An exposed stretch of β-sheet and its loops poses a mixed chemical problem: aromatic rings need cover from water, while the glutamates, glutamines and lysines nearby need polar partners if they are covered too. The site here, on an NlpE N-terminal domain-containing protein from Bacteroidota, was such a surface. All structures were predicted and all outcomes inferred from them; nothing was measured.

The target sequence, possibly one domain of the protein: MKSFSKIQFFIMAIAAILFNACNNGNQPSLDGTYINHAEGEFSIADDTLEVEHVQQRHYLIHRKTGFRIKNEAGKPGKLQQESEEWKAEYDIGSMSMTENKKARVISFDPDKGVLMLENSKYQRIN

The starting 78-residue minibinder: SPISPRERERREFIEMFSDRVRWLERRLEEVRAEKAAAAAGGDDREAEDLAREEAGVERQIEFSRRMIELLEAARPPN

Structure prediction before any mutation:
């Protein structure tokens, strides 16, 4: 009876250590700066998502958007800038986040350093 | 007559920013109500956080309306 209790406590302590090590060592980092650049007949757009891990499955995403209207000769005009922050929760099974403002889904391909948002592909630059 | 790719993109951006303004206006009403409730409940930290969100939503509305004005002004003459 007494030996069994000590053995079981020891096994639980070892599992806790191994569990913590696996969490730290096996998950790819999603943190980074992901960019999308688009140019059309009317405009040039540069969109940046800075992905920052906070704790566990919680992330902050800092979005910075730059937009220029092109005149009819194709010359870019004044830069219009905006920024916003999203809170997001990551689901490891689907490799995606859901952000808190519109429940938009952000899908990750960590091996390629890519994320997808609303059919736009953002490439990690760091 | 068919519209040019440039005119199509202009109209698409106007629609996108107009939809954004409508969504942000609903969000602004929600944030203001939440801020009032937090203040009434004495949760000063939550009320301060919501005041920052309110200001952010107001700036996003202002930006989006300014973009609509710029986009409408870029309409080609007929």
């Amino acid at each position: 009876m007494k030996s069994f209790s000590k053995i079981q406590f020891f096994i639980m302590a070892i599992a806790a250590i191994l569990f913590n090590a696996c969490n730290n060592g096996n998950q790819p980092s999603l943190d980074g700066t992901y960019i999308n650049h688009a140019e059309g007949e009317f405009s040039i757009a540069d969109d940046t998502l800075e992905v920052e891990h906070v704790q566990q499955r919680h992330y902050l995403i800092h979005r910075k958007t730059g937009f220029r209207i092109k005149n009819e000769a194709g010359k870019p005009g004044k830069l219009q800038q905006e920024s916003e922050e999203w809170k997001a929760e990551y689901d490891i099974g689907s490799m995606s986040m859901t952000e808190n403002k519109k429940a938009r889904v952000i899908s990750f391909d960590p091996d390629k350093g890519v994320l997808m948002l609303e059919n736009s592909k953002y490439q990690r630059i760091n | 007559s068919p519209i040019s790719p440039r005119e199509r993109e202009r109209r698409e951006f106007i629609e996108m920013f107009s939809d954004r303004v409508r969504w942000l206006e609903r969000r602004l009403e929600e944030v203001r109500a939440e801020k009032a409730a937090a203040a009434a409940g004495g949760d000063d930290r939550e009320a301060e956080d919501l005041a920052r969100e309110e200001a952010g939503v107001e700036r996003q509305i202002e930006f989006s309306r300014r973009m609509i004005e710029l986009l409408e002004a870029a309409r080609p003459p007929n």

The binder met the target with two helices. On helix 1, Arg6, Glu9, Arg10 and Phe13 gathered around the target loop residue Phe42, Arg20 paired with target Glu82 and Glu84, and Trp23 lay against target Lys101 and Lys102. Helix 2 ran along the target strand from Gln80 to Glu84 and reached target Phe42 with Leu71 and Ala74.

The first design combined Q60F and L70H, which rendered the binder far less potent in the prediction. On helix 2, Gln60 had hydrogen-bonded to target Glu84, and Leu70 had rested on target Gln80. No reliable bound arrangement emerged. A phenyl ring cannot replace an amide's hydrogen bond, but either replacement could have been responsible.

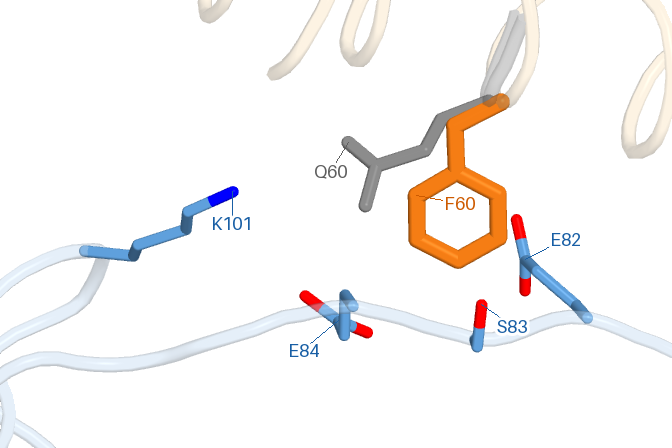
Q60F overlaid on the earlier pose, with the old side chain gray, the new one orange, and target Glu82, Ser83, Glu84 and Lys101 blue. Here and below, any dashes link polar atoms that lie close in one sampled model; the discussion ignores those that don't recur across predictions.

For R6H with P76N, the direction of predicted binding was downward. Binder Arg6 had lain against target Glu41 and Phe42 and hydrogen-bonded to the backbone of target Lys70; the shorter histidine kept only Phe42. Binder Glu9 also lost its bond to the target Glu41 backbone. New packing, including the binder's loop residue Asn76 against target Glu72, apparently did not compensate.

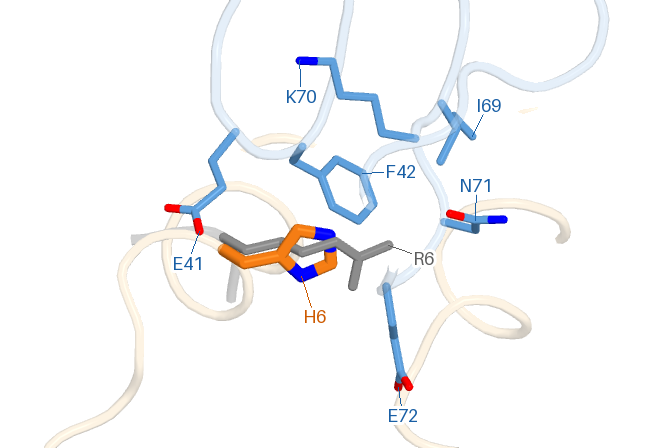
R6H beside target Glu41, Phe42 and Lys70.

As I read the prediction, R27D with Q60H was a gain for binding. On helix 1, Arg27 had made no lasting contact, whereas Asp27 formed a salt bridge with target Lys101. Binder His60 moved that position's hydrogen bond from target Glu84 to Glu82 and packed against both. Reversing a positive charge near a lysine made chemical sense, although the credit could not be divided. This design became the running best.

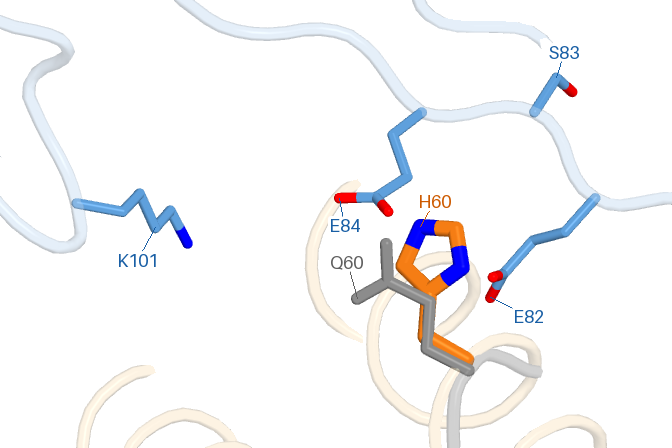
Q60H beside target Glu82, Ser83 and Glu84.

F63K and P77E left the modelled binder far less potent than the running best. Binder Phe63 had spread across target Gln80, Gln81 and Glu82, while Pro77, in the binder's tail, had only grazed target Glu72. The variant could not be placed with confidence. Exchanging a broad ring for a flexible, charged chain seemed the likelier cause.

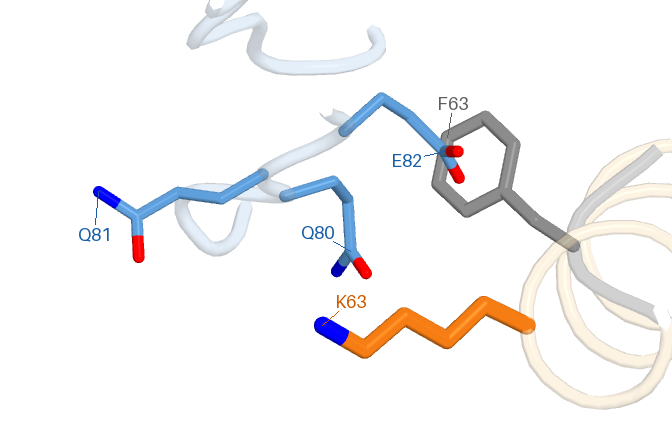
F63K with target Gln80, Gln81 and Glu82.

With F13Y and E53P, expected binding went down. Binder Tyr13 kept the phenylalanine's contacts with target Phe42 and Phe67. On helix 2, however, Pro53 gave up Glu53's salt bridge to target Lys101, and binder Asp27 lost its bridge to the same lysine. Those losses pointed toward the proline, which lacks both a charge and the backbone NH that a helix relies on.

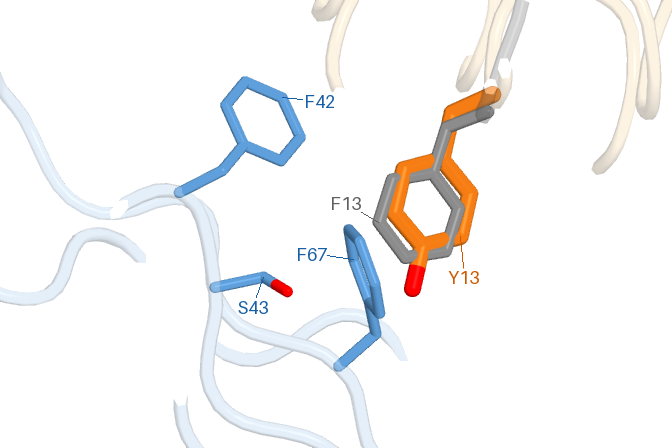
F13Y with target Phe42, Ser43 and Phe67.

I took R10M with A74L as a large predicted loss. Binder Arg10 and Ala74 had both touched target Phe42, from different helices, and afterwards no convincing complex formed. Leucine may have crowded the ring, or arginine's charge may have mattered near the acidic loop.

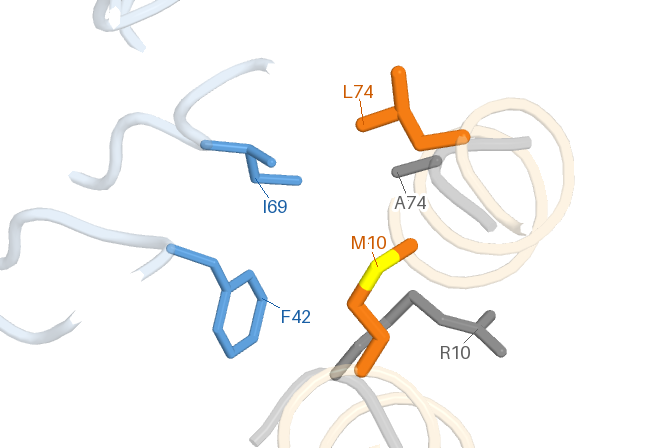
A74L and R10M near target Phe42 and Ile69.

D27Y and H60N made the binder more potent in the model. Binder Tyr27 surrendered the salt bridge but still lay against target Lys101, and it hydrogen-bonded to target Asn100. Binder Asn60 kept the bond to target Glu82 and added one to the backbone of target Ser83, suggesting that a short amide suited this strand. Both replacements were carried into the running best.

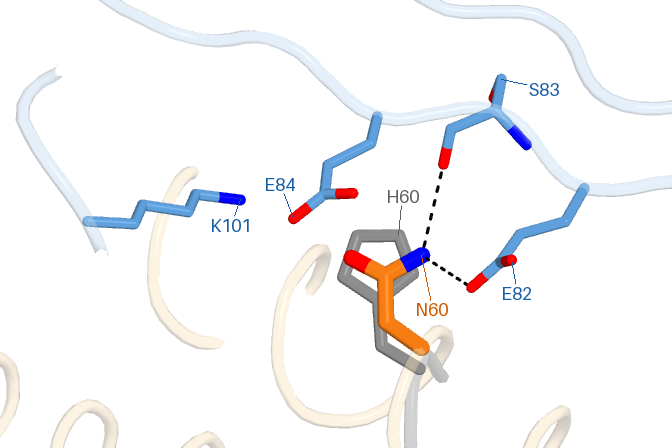
H60N beside target Glu82, Ser83 and Glu84.

For G56Q with N60H, computed binding pointed downward. On helix 2, Gln56 merely brushed target Glu84, Glu85 and Lys101, where glycine had made no steady contact. Restoring binder His60 restored its packing but removed the bond to target Ser83. That fitted a preference for asparagine, though Gln56 might also have interfered.

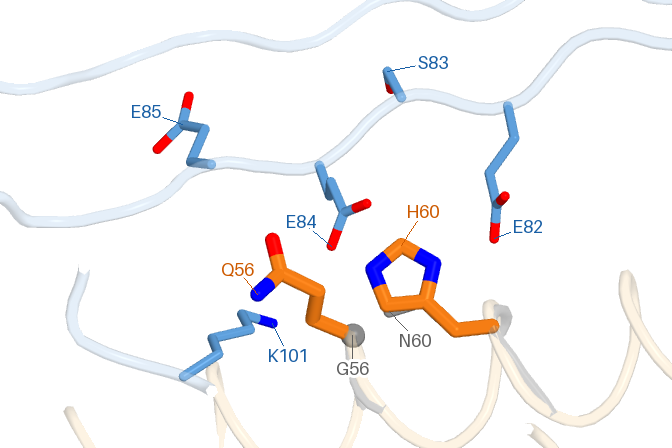
N60H and G56Q near target Glu82 to Glu85 and Lys101, with the old binder overlaid on the new pose.

To my eye, R6M with E9G was a heavy loss for predicted binding. Binder Arg6 had bonded to the backbone of target Lys70, and binder Glu9 to that of target Glu41 and Phe42. Neither new residue offered equivalent polar groups, and glycine tends to loosen helices, which may explain why no dependable pose remained.

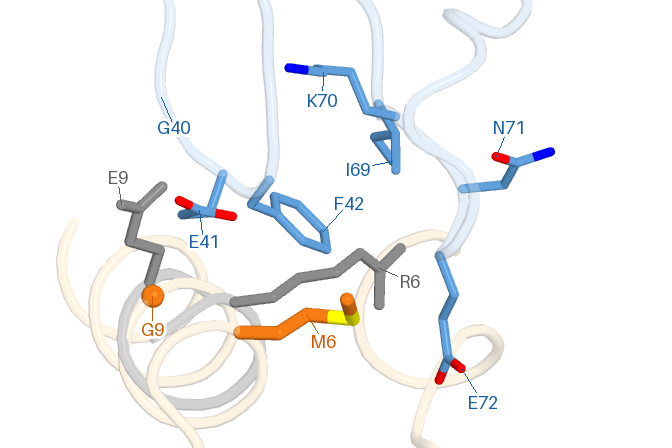
R6M and E9G overlaid on the earlier pose, near target Glu41, Phe42 and Lys70.

R6Q and Y27W rendered the binder much less potent by prediction. Its placement became uncertain, so no new contacts could be read. Glutamine lacked the reach and charge that binder Arg6 had brought to the target loops, while tryptophan may have been too bulky for Tyr27's place against target Lys101.

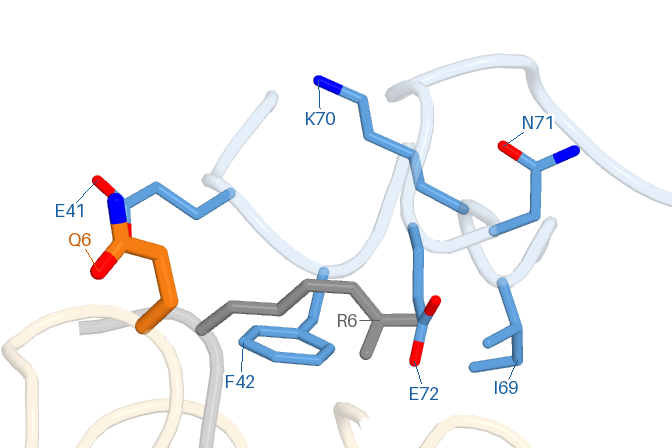
R6Q with target Glu41, Phe42 and Ile69 to Glu72.

For R66K with L71A, the predicted direction was upward. On helix 2, Lys66 hydrogen-bonded to target Gln80, where arginine had found no steady partner, and Ala71 still touched target Phe42. Binder Phe17 and Phe63 gained contact with target Phe67 as binder Met67 lost it. Perhaps the smaller alanine let the helices settle differently, but neither replacement was tested alone. Both joined the running best.

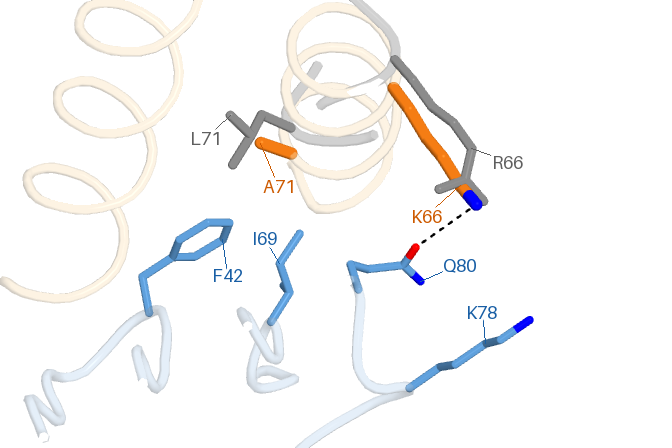
L71A and R66K with target Phe42, Ile69, Lys78 and Gln80.

I read R6H with R10I as a large loss in the model. Both binder arginines had leaned on target Phe42, and without them no trustworthy pose appeared. Histidine at position 6 had already failed to bond to target Lys70; β-branched isoleucine, less comfortable in a helix, possibly added to the damage.

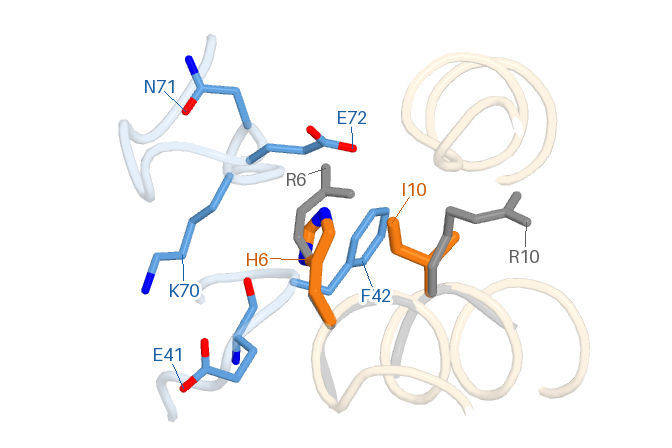
R6H and R10I overlaid on the earlier pose, near target Glu41, Phe42 and Lys70.

R20K and M67H made the binder far less potent in the computation. Binder Arg20 had bridged target Glu82 and Glu84, but lysine held only Glu82. Binder His67 kept methionine's contact with target Gln80 and added target Phe67, yet binder Asn60 lost target Ser83 and binder Leu70 lost target Gln80. Arginine's broad guanidinium group plausibly spanned the carboxylates better than a single amine could.

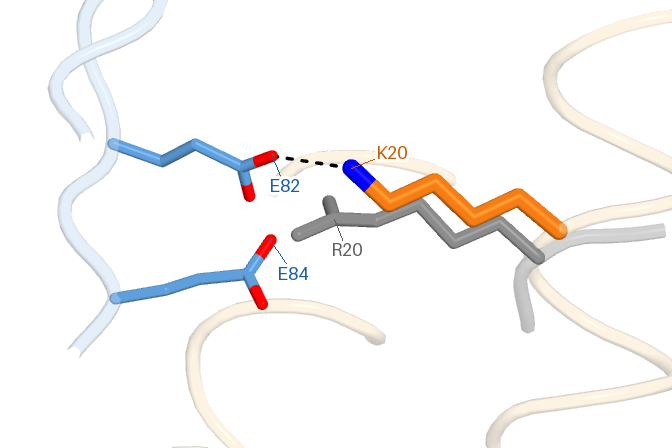
R20K with target Glu82 and Glu84.

With R20H and M67W, predicted binding fell steeply. Binder His20 abandoned the salt bridges and scarcely reached target Lys102. Binder Trp67 covered target Thr65, Phe67, Gln80 and Glu82, but the binder shifted, parting its Phe17 from target Phe67 and breaking its Asn60 bond to target Glu82. More contact at one position did not make a better interface.

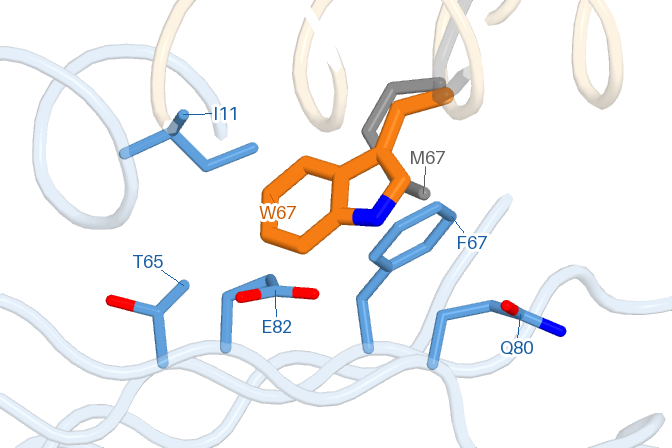
M67W near target Thr65, Phe67, Gln80 and Glu82, with the old binder overlaid on the new pose.

In my reading, E9I with F17N was a severe predicted loss. Isoleucine's side chain could not accept binder Glu9's hydrogen bonds from the target loop backbone, and asparagine put a small polar group where binder Phe17 had met target Phe67. Either could account for the absence of a credible complex.

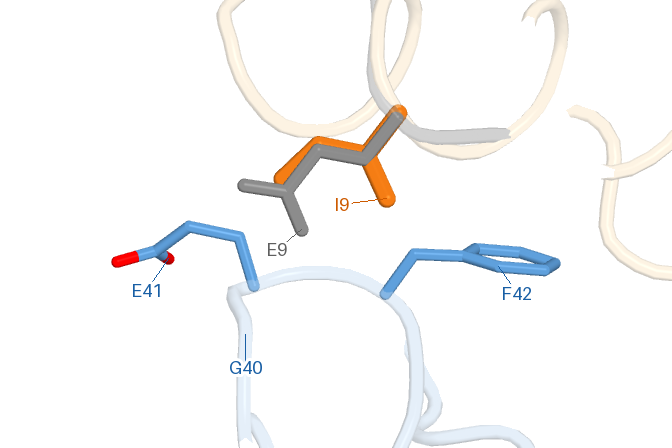
E9I overlaid on the earlier pose, beside target Gly40, Glu41 and Phe42.

F63V and L70P were predicted to render the binder far less potent. Binder Phe63 had covered target Phe67 and Gln80 to Glu82, with binder Leu70 also on Gln80. The variant found no settled position, probably because valine covered too little, proline distorted helix 2, or both.

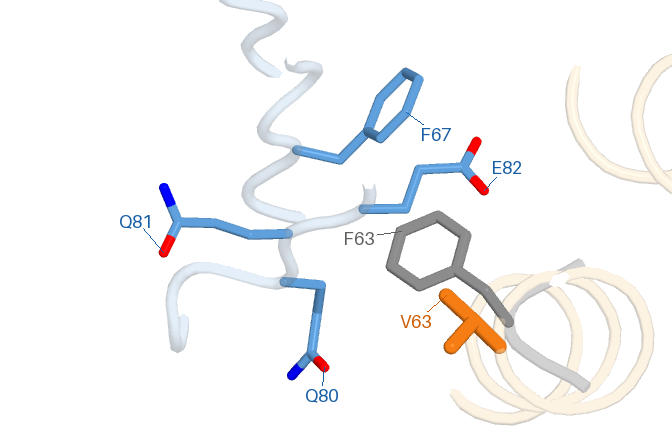
F63V overlaid on the earlier pose, beside target Phe67 and Gln80 to Glu82.

For E9V with A74L, modelled binding headed sharply downward. Valine removed the carboxylate that had held the backbone of target Glu41 and Phe42, and leucine again enlarged a small side chain beside that ring. No reliable pose resulted. Both binder positions had featured in earlier losses, but never alone.

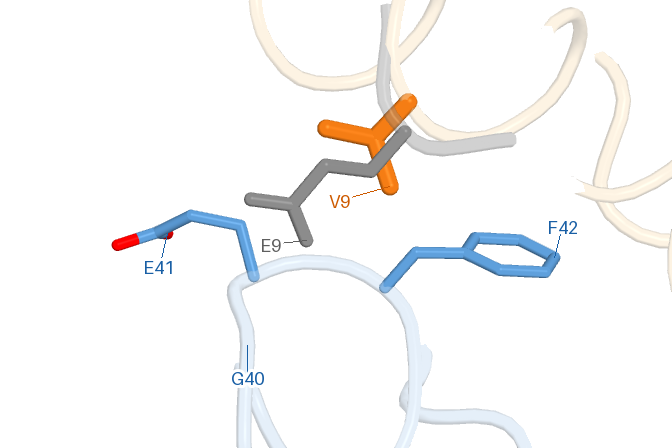
E9V overlaid on the earlier pose, beside target Gly40, Glu41 and Phe42.

I counted R6N with E53D as a major loss for expected binding. Neither shortened side chain kept a steady contact: binder Asn6 let go of the target loops, and binder Asp53 lost the bridge to target Lys101. The binder moved, and its Trp23 also left that lysine. Preserving polarity or charge apparently could not make up for lost length.

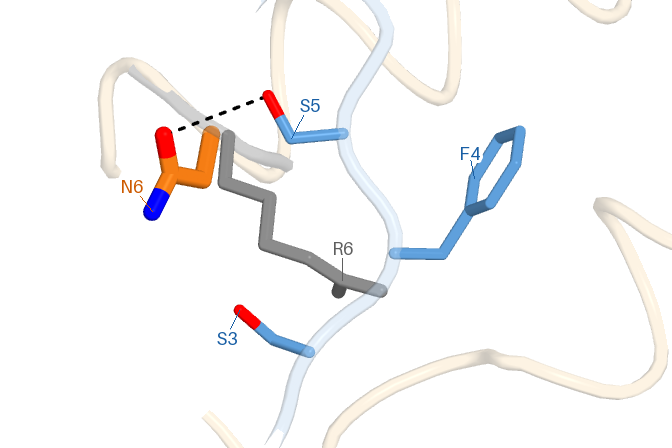
R6N with target Ser3, Phe4 and Ser5, the old binder overlaid on the new pose.

I14V and W23E left the binder about as potent as before in the prediction. Binder position 14 made no lasting target contact with either side chain. Binder Glu23 kept tryptophan's contact with target Lys102 but not Lys101, while binder Tyr27 regained a bond to target Asn100 that had lapsed. The large ring therefore seemed dispensable, but neither replacement was carried forward.

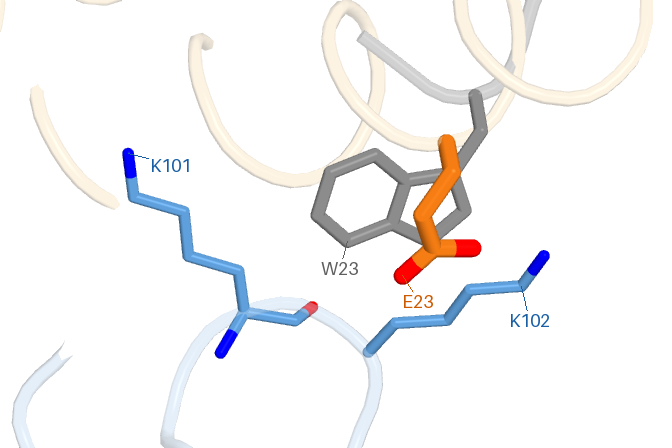
W23E with target Lys101 and Lys102.

The best design overall carried R27Y, Q60N, R66K and L71A relative to the start. It was predicted to bind far better than the starting design, with a confidently modelled interface.

Its sequence: SPISPRERERREFIEMFSDRVRWLERYLEEVRAEKAAAAAGGDDREAEDLAREEAGVERNIEFSRKMIELAEAARPPN

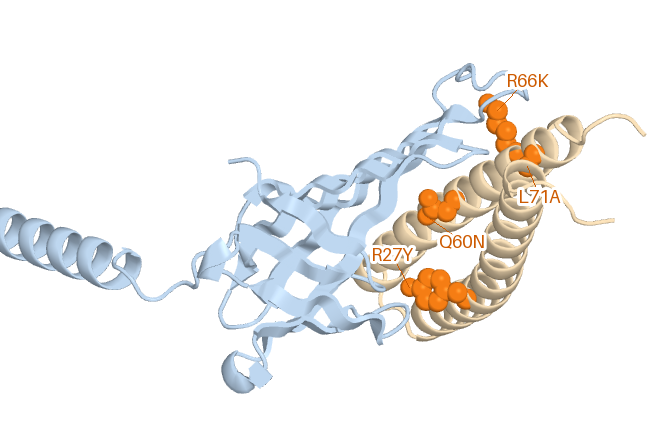
The final complex, with the target pale blue, the binder pale orange, and side chains that differ from the start as orange spheres.

Because replacements came in pairs, the preferences of single positions remained inferences. At the target loops, the predictions favored a long arginine at binder position 6 and a glutamate at 9, both bonding to backbone. Around target Phe42 and Phe67, they favored binder Arg10, aromatic rings at 13, 17 and 63, and small alanines at 71 and 74.

Along the target strand from Gln80 to Glu84, they favored binder Arg20 to span the acids, Asn60 and Lys66 for hydrogen bonds, and Met67 and Leu70 for nonpolar packing. Near target Lys101, they favored binder Glu53 and Tyr27, with more latitude at 23. They argued against shortening the charged side chains that reached the target, removing backbone hydrogen bonds, giving up the rings at 17 and 63, adding bulk at 67 or 74, and putting proline into helix 2.